The target is a bacterial 5-methyltetrahydropteroyltriglutamate/homocysteine S-methyltransferase, an enzyme of methionine synthesis. The site is largely helical, with some adjoining loops, and mixes charged side chains with small hydrophobic patches. The binder is a nanobody of 126 residues. All structures and outcomes here are computed predictions, untested by experiment.

Target sequence, possibly one domain of the enzyme: MTILNHTLGFPRVGLRRELKKAQESYWAGNSTREELLAVGRELRARHWDQQKQAGIDLLPVGDFAWYDHVLTTSLLLGNVPPRHQNKDGSVDIDTLFRIGRGRAPTGEPAAAAEMTKWFNTNYHYMVPEFVKGQQFKLTWTQLLEEVDEALALGHKVKPVLLGPVTYLWLGKVKGEQLIA

Starting nanobody: EVQLVESGGGLVQPGGSLRLSCAASGFRFSAYYIYWVRQAPGKGLEWVATIWPSGSTTYYVDSVKGRFTISRDNAKKSLYLQMNSLRAEDTAVYYCARLRNYYESSSYPLGRGAYRGQGTLVTVSS

Computed backbone of the complex, before any changes:
């Protein structure tokens, strides 16, 4: 499994600015969640087309992230700090934004997760937080929906996942490293 | 409630043409990719064509390229499939479909389901 050069998995210029602009508009209340998600779909489709035009037949899926890939993995596995959990148990894009930046258009603000460097790079990620007796289940399945999205555009795909050992190694149990 | 209603199917001779329509309601049609899938008798679903929310870009399975044209009218919330030079192997039930968002599904795997209608039958036969 490969994590590509970029936190968002897109070309460095252009597409990243469009994503940031759309997110800031959503955070400011100037656009809806549906409009934000539509921007994500368009950016993914455009990026897949560019790779296809460049001769790549088996296209990667899962290199897109709204914030960072480690946070996306946390939400996929249902690893949501209690302070950020919705009362109804749902996990949504605003859950992701509260963990990443402390607030979102919906839900109660709470302290953002710790951010630190990805190995010896300038890339940063949101540190996974675990509790004693942590359970994991599929909750926010954006990766699976992106696979179906690419298939609905007629592409052949390969999913990209963060490895489970790496994910556990990056995380903390409150005040402790999960893997010694 | 998301609804998709297909129409325009029927019996047609090989080499003939049909135009399928799909009426959408209950969601912001202009924000979504919409696509056609088909199911031949006794077969699984096969993806046929997809169109971008704006209508600017289209995709086709190889077996229909040059014969089928997907289009949309966002003002009328309608999707279309113009099928020309029809062949016996195009016989199928045709569905228009929209992918679910992660918050619109209650079970795994979320992205495997799509909103789709009842379908419209196209029979290509002498």
């Amino acid at each position: 499994m490969t994590i590509l050069n970029h936190t968002l998995g897109f070309p460095r210029v252009g597409l990243r600015r469009e994503l940031k602009k759309a997110q800031e508009s959503y955070w400011a209340g100037n656009s809806t969640r549906e409009e934000l998600l539509a921007v994500g779909r368009e950016l993914r489709a455009r990026h897949w087309d560019q790779q296809k035009q460049a001769g790549i037949d088996l296209l990667p899926v899962g290199d897109f992230a709204w914030y960072d890939h480690v946070l996306t993995t946390s939400l996929l596995l249902g690893n949501v700090p209690p302070r950020h959990q919705n009362k109804d148990g749902s996990v949504d894009i605003d859950t992701l934004f509260r963990i990443g930046r402390g607030r979102a258009p919906t839900g109660e603000p709470a302290a953002a997760a710790e951010m630190t460097k990805w190995f010896n790079t300038n890339y940063h990620y949101m540190v996974p937080e675990f509790v004693k007796g942590q359970q994991f289940k599929l909750t926010w399945t954006q990766l699976l929906e992106e696979v179906d999205e690419a298939l609905a555009l007629g592409h052949k795909v390969k999913p990209v996942l963060l490895g489970p050992v790496t994910y556990l190694w990056l995380g903390k149990v409150k005040g402790e490293q999960l893997i010694a | 409630e998301v609804q998709l209603v297909e129409s325009g199917g029927g019996l047609v001779q090989p080499g003939g043409s049909l135009r399928l329509s799909c009426a959408a309601s209950g969601f912001r049609f202009s924000a979504y990719y919409i696509y056609w899938v088909r199911q031949a008798p006794g077969k699984g679903l096969e993806w046929v064509a997809t169109i971008w929310p704006s209508g600017s870009t289209t995709y086709y399975v190889d077996s229909v390229k040059g014969r089928f044209t997907i289009s949309r009218d966002n003002a009328k919330k309608s999707l279309y499939l113009q099928m020309n030079s029809l062949r016996a192997e195009d016989t199928a039930v045709y569905y228009c479909a929209r992918l679910r968002n992660y918050y619109e599904s209650s079970s795994y795997p979320l992205g495997r389901g799509a909103y789709r209608g009842q379908g419209t039958l196209v029979t290509v036969s002498s």

Residues are numbered sequentially along each chain, without an antibody numbering scheme. At the start, CDR1 meets target Glu34, Glu35 and Arg41, CDR2 lies over Ala45, Asp49 and Leu153, and CDR3 reaches from Leu37 to Trp140 and Glu149. Each variant is made from, and compared with, the best design so far, called the working design.

Arg100→Asn, in CDR3, is predicted to make the nanobody bind far worse. The arginine only grazes target Glu145, yet with asparagine the binder has no reliable placement. So slight a contact does not explain the loss, although the arginine may support the loop or complement the acidic surface nearby.

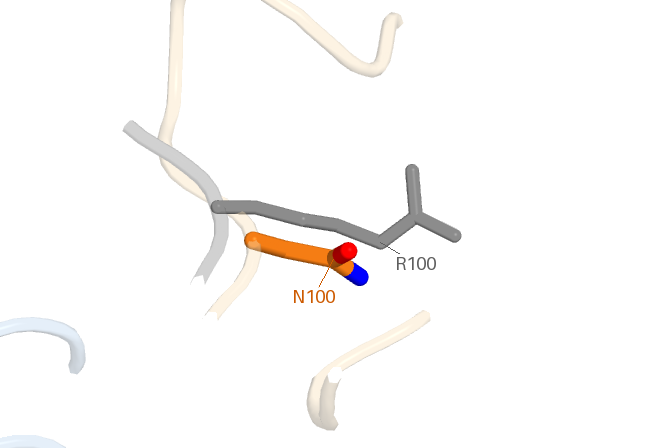
Close-up of binder Arg100→Asn, with the old side chain gray and the new one orange; target residues, blue in close-ups, are too distant to appear here. The close-ups each come from a single predicted structure, whose polar contacts are dashed; some don't hold up in repeat predictions, and the text doesn't count them.

The double variant Asn101→Arg/Tyr102→Ser is a far weaker predicted binder. In the working design, Asn101 hydrogen-bonds to target Arg41. Binder Tyr102 rests against target Leu37, Asp92 and Trp140, hydrogen-bonds to the Ile93 backbone, and bonds through its own backbone to Glu145. The variant has no dependable pose. Losing the ring and placing a positive charge near Arg41 could both contribute, but their effects cannot be separated.

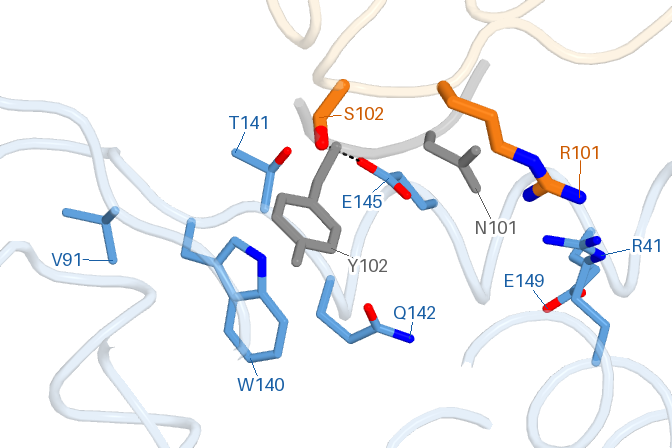
Binder Asn101→Arg/Tyr102→Ser, with target residues including Arg41, Trp140 and Glu145.

With Trp52→Tyr, in CDR2, the binder is predicted to underperform the working design. Tryptophan lies against target Ala45 and Arg46. The tyrosine variant cannot be placed with confidence, so there are no new contacts to explain the result.

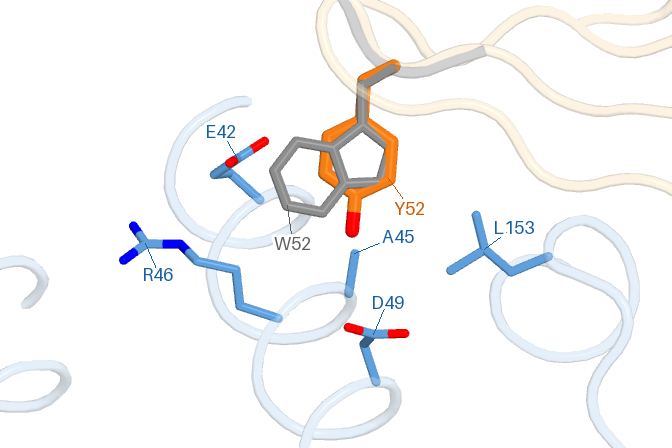
Binder Trp52→Tyr beside target Glu42, Ala45 and Arg46.

Predicted binding after Trp52→Leu is greatly improved. Leucine gives up the ring's packing against target Ala45 and Arg46 and only brushes Glu42 and Leu153. Elsewhere, binder Tyr33 trades target Ala45 for Glu149, and binder Pro109 gains target Leu138. A smaller aliphatic side chain may let the surrounding interface settle more comfortably. This variant becomes the working design.

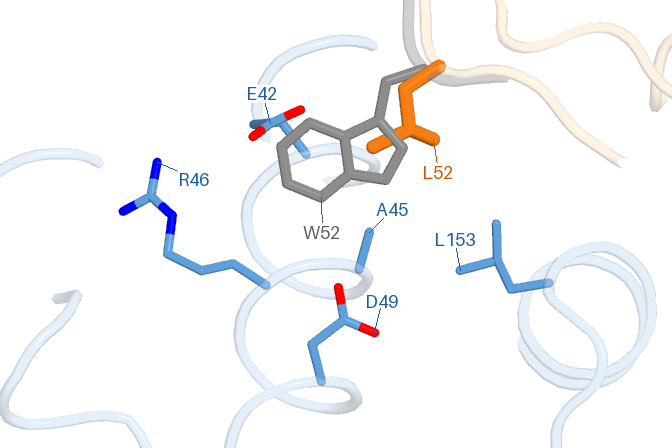
Binder Trp52→Leu beside target Glu42, Ala45, Arg46 and Leu153.

Modelled binding with Tyr32→Asp, in CDR1, worsens sharply. The tyrosine hydrogen-bonds to target Glu34 and packs against both Glu34 and Arg41. Aspartate forms a salt bridge with Arg41, but the binder shifts. Despite some new contacts, it loses the salt bridge from its Arg28 to target Glu35, the hydrogen bond from its Asn101 to Arg41, and the packing of its Tyr102 on Leu37. One attractive charge pair apparently cannot repay that disruption.

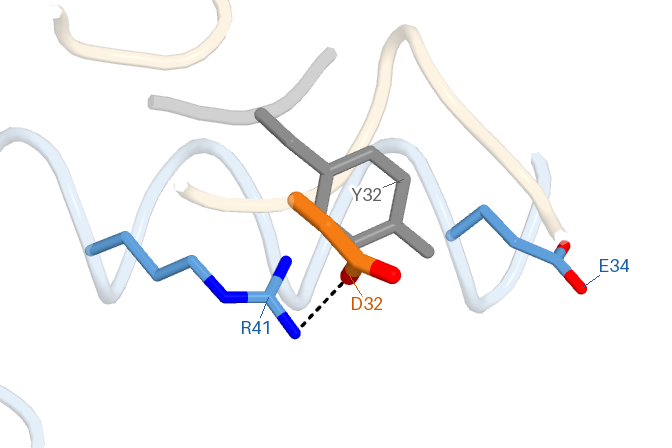
Binder Tyr32→Asp with target Glu34 and Arg41.

For the Tyr32→Lys variant, the computed interface is weaker. Lysine loses the tyrosine's contacts and brings a positive charge close to target Arg41, while binder Tyr102 lets go of target Leu37 and Ile93. Since both charges fare worse, the neutral ring seems better suited to a position that touches an acid and a base together.

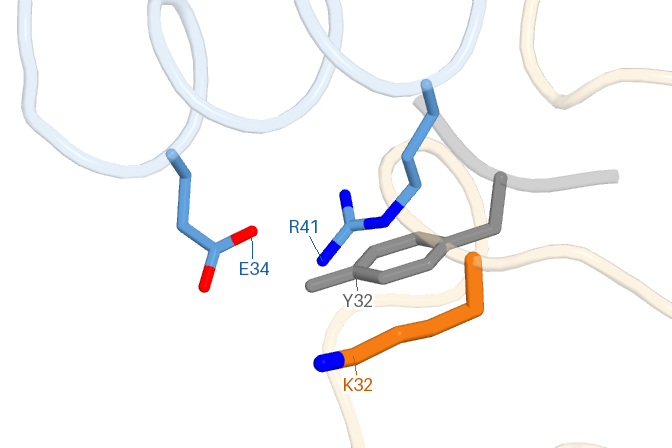
Binder Tyr32→Lys with target Glu34 and Arg41.

Leu52→His is expected to make the nanobody bind far worse. Histidine replaces leucine's light contacts with a hydrogen bond to target Glu42, but the pose moves. Binder Tyr33 comes away from target Arg41 and Glu149, and binder Tyr102 exchanges Asp92 for Gln142. The new polar bond appears to come at the expense of more useful packing.

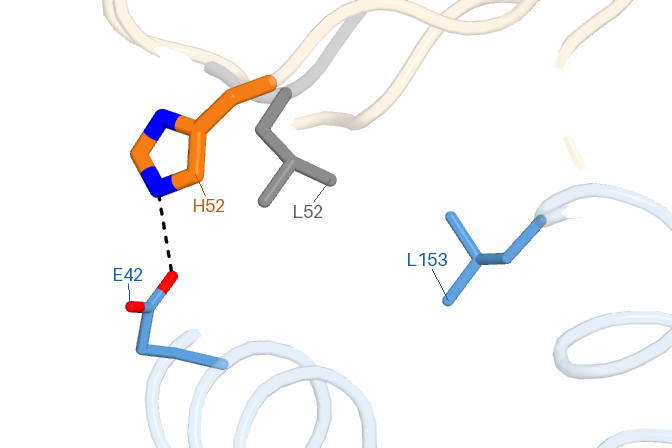
Binder Leu52→His near target Glu42 and Leu153.

As a variant of the working design, Tyr103→Lys is a weaker predicted binder. This CDR3 tyrosine lies against target Arg33 and Leu37, whereas lysine sets a like charge beside Arg33. CDR2 gains contacts with target Glu42, but CDR3 loses others with Arg41, Leu37 and Leu138. Repulsion and the missing ring are both plausible causes.

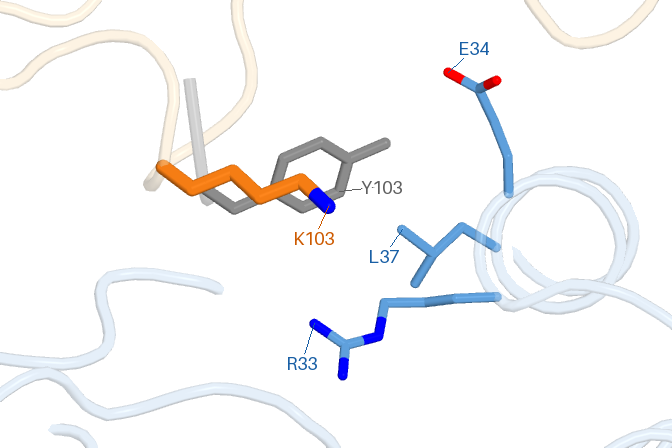
Binder Tyr103→Lys with target Arg33, Glu34 and Leu37.

With Tyr33→Gln/Tyr102→His, the binder is predicted to fall far below the working design. Binder Tyr33 covers target Arg41, Glu149 and Leu153, while binder Tyr102 occupies the patch around Trp140. Once both become smaller polar residues, no convincing pose emerges. Lost packing is a reasonable explanation, though neither mutation can be blamed individually.

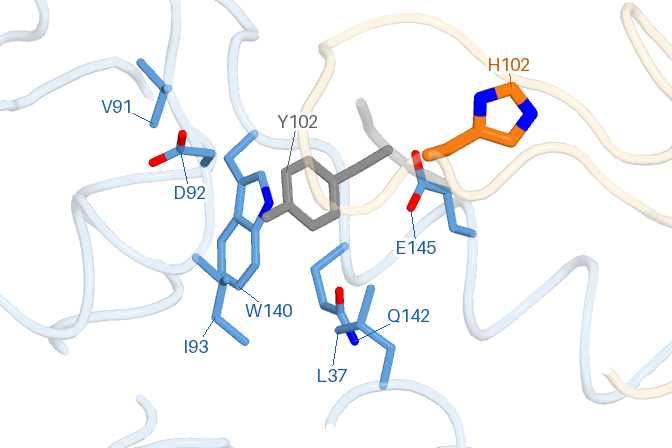
The binder's Tyr102→His mutation, with target residues including Leu37, Asp92, Ile93 and Trp140.

Predicted binding after Ala31→Ser/Leu99→Lys is greatly reduced. In CDR1, serine keeps the backbone hydrogen bond that alanine makes to target Arg41. In CDR3, leucine packs against target Asp148 and Glu149, whereas lysine retains only Asp148 and forms no salt bridge. Binder Tyr102 also loses target Leu37. Lysine may pay for shedding water without gaining a charge pair, but the serine could share responsibility.

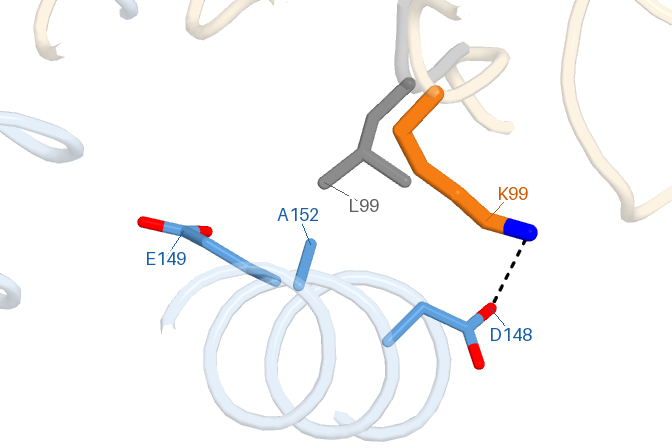
The binder's Leu99→Lys mutation, with target Asp148, Glu149 and Ala152.

Computed binding with Leu52→Ile worsens. Isoleucine keeps the faint contact with target Glu42 but not that with Leu153, and binder Arg28 gains packing on target Glu34. These small differences do not clearly explain the decline. Branching next to the backbone may simply fit this position less well.

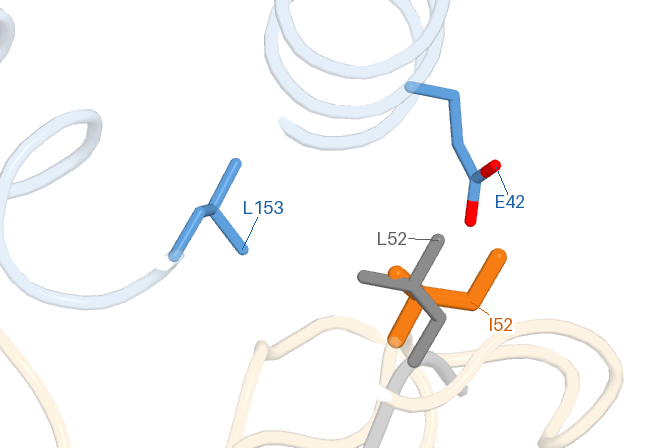
Binder Leu52→Ile near target Glu42 and Leu153.

For the Tyr108→Leu/Pro109→Arg variant, predicted binding is about the same. In the working design, Tyr108 has no persistent contact and Pro109 rests on target Leu138. Afterwards, Leu108 skims Leu138 and Arg109 has no lasting partner. This part of CDR3 appears tolerant, and the mutations are not carried forward.

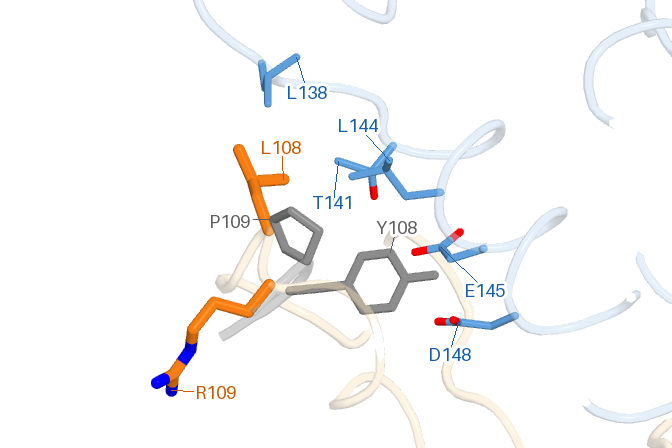
Binder Tyr108→Leu/Pro109→Arg, with target residues including Leu138, Thr141 and Leu144.

With Tyr59→Ile, in CDR2, the binder is expected to underperform the working design by a wide margin. Tyrosine hydrogen-bonds to target Asp49 and packs against Asp49 and Leu153. The isoleucine variant finds no reliable orientation, which suggests that hydrophobicity alone cannot replace the ring's reach and its hydroxyl.

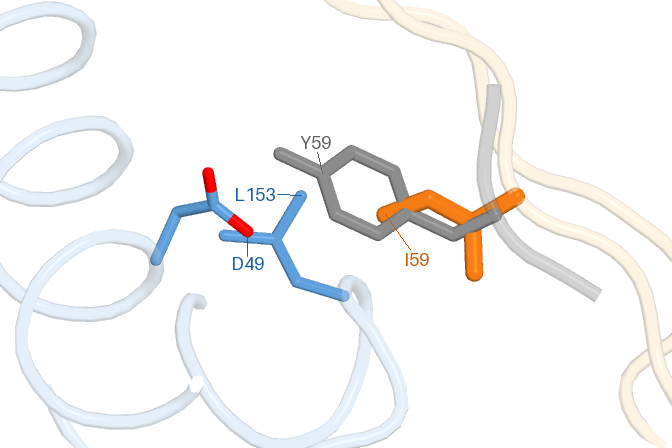
Binder Tyr59→Ile with target Asp49 and Leu153.

Modelled binding after Asn101→His/Tyr102→Arg is essentially unchanged. Histidine gives up asparagine's hydrogen bond to target Arg41 for one to Glu145 and packs against both. Arginine loses the tyrosine's contacts with target Leu37, Asp92 and Ile93, but keeps Trp140, hydrogen-bonds to Gln142 and forms a salt bridge with Glu145. The new polar network seems to balance what is lost, and the working design stays as it is.

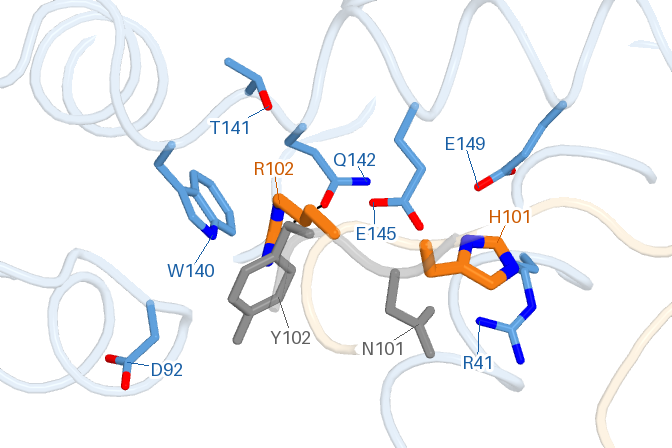
Binder Asn101→His/Tyr102→Arg, with target residues including Arg41, Trp140, Gln142 and Glu145.

Predicted binding with Tyr33→Phe/Asn101→Val improves. Phenylalanine keeps the tyrosine's packing on target Glu149 and Leu153 and exchanges Arg41 for Ala152. Valine loses asparagine's hydrogen bond to Arg41 and sits lightly against target Leu37, Arg41 and Glu145. Binder Ala31 gains target Glu34, while binder Tyr102 loses Leu37. Both mutations remove polar groups, which may make the surface cheaper to bury, but neither is tested alone. Both are carried forward.

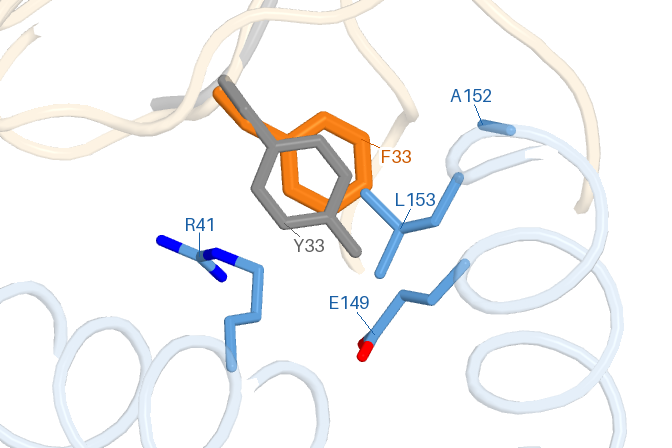
The binder's Tyr33→Phe mutation, with target Arg41, Glu149, Ala152 and Leu153.

The best design overall is therefore Tyr33→Phe/Trp52→Leu/Asn101→Val. It is predicted to bind far better than the start, and its interface is modelled with moderate confidence.

Final nanobody: EVQLVESGGGLVQPGGSLRLSCAASGFRFSAYFIYWVRQAPGKGLEWVATILPSGSTTYYVDSVKGRFTISRDNAKKSLYLQMNSLRAEDTAVYYCARLRVYYESSSYPLGRGAYRGQGTLVTVSS

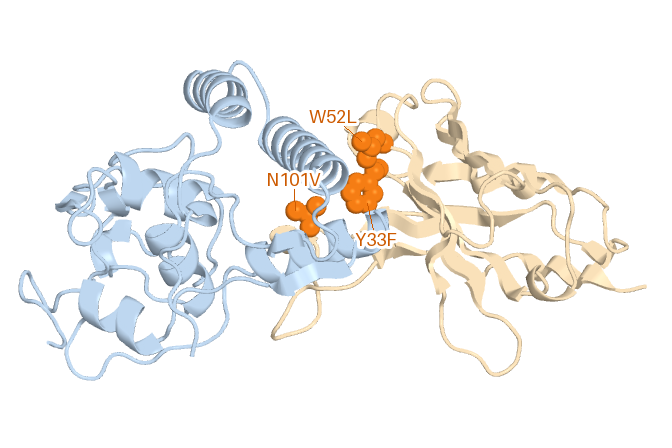
The whole final complex, with the target pale blue, the binder pale orange and the side chains that differ from the start as orange spheres.

Against this target, the predictions favor an interface carried by aromatic side chains. Binder Tyr32 spans target Glu34 and Arg41, Tyr59 joins Asp49 and Leu153, Tyr102 lies against Asp92 and Trp140, and Tyr103 covers Arg33 and Leu37. Arginine is a comparable alternative at binder position 102 when paired with histidine at 101. In the final model, binder Tyr35, Trp47 and Thr50 also hold the patch around target Ala152, and binder Arg28 and Arg112 form salt bridges with target Glu35 and Asp148, although no variant tests these positions.

The predictions also favor leucine at binder position 52, and phenylalanine at 33 together with valine at 101. They support keeping Arg100 and, less certainly, Leu99, while positions 108 and 109 appear more permissive. They disfavor a ring or isoleucine at 52, either charge at 32, lysine at 103 and loss of the tyrosine at 59. A new hydrogen bond or salt bridge is a poor trade in these models when it comes with a shift in pose that undoes the packing around it.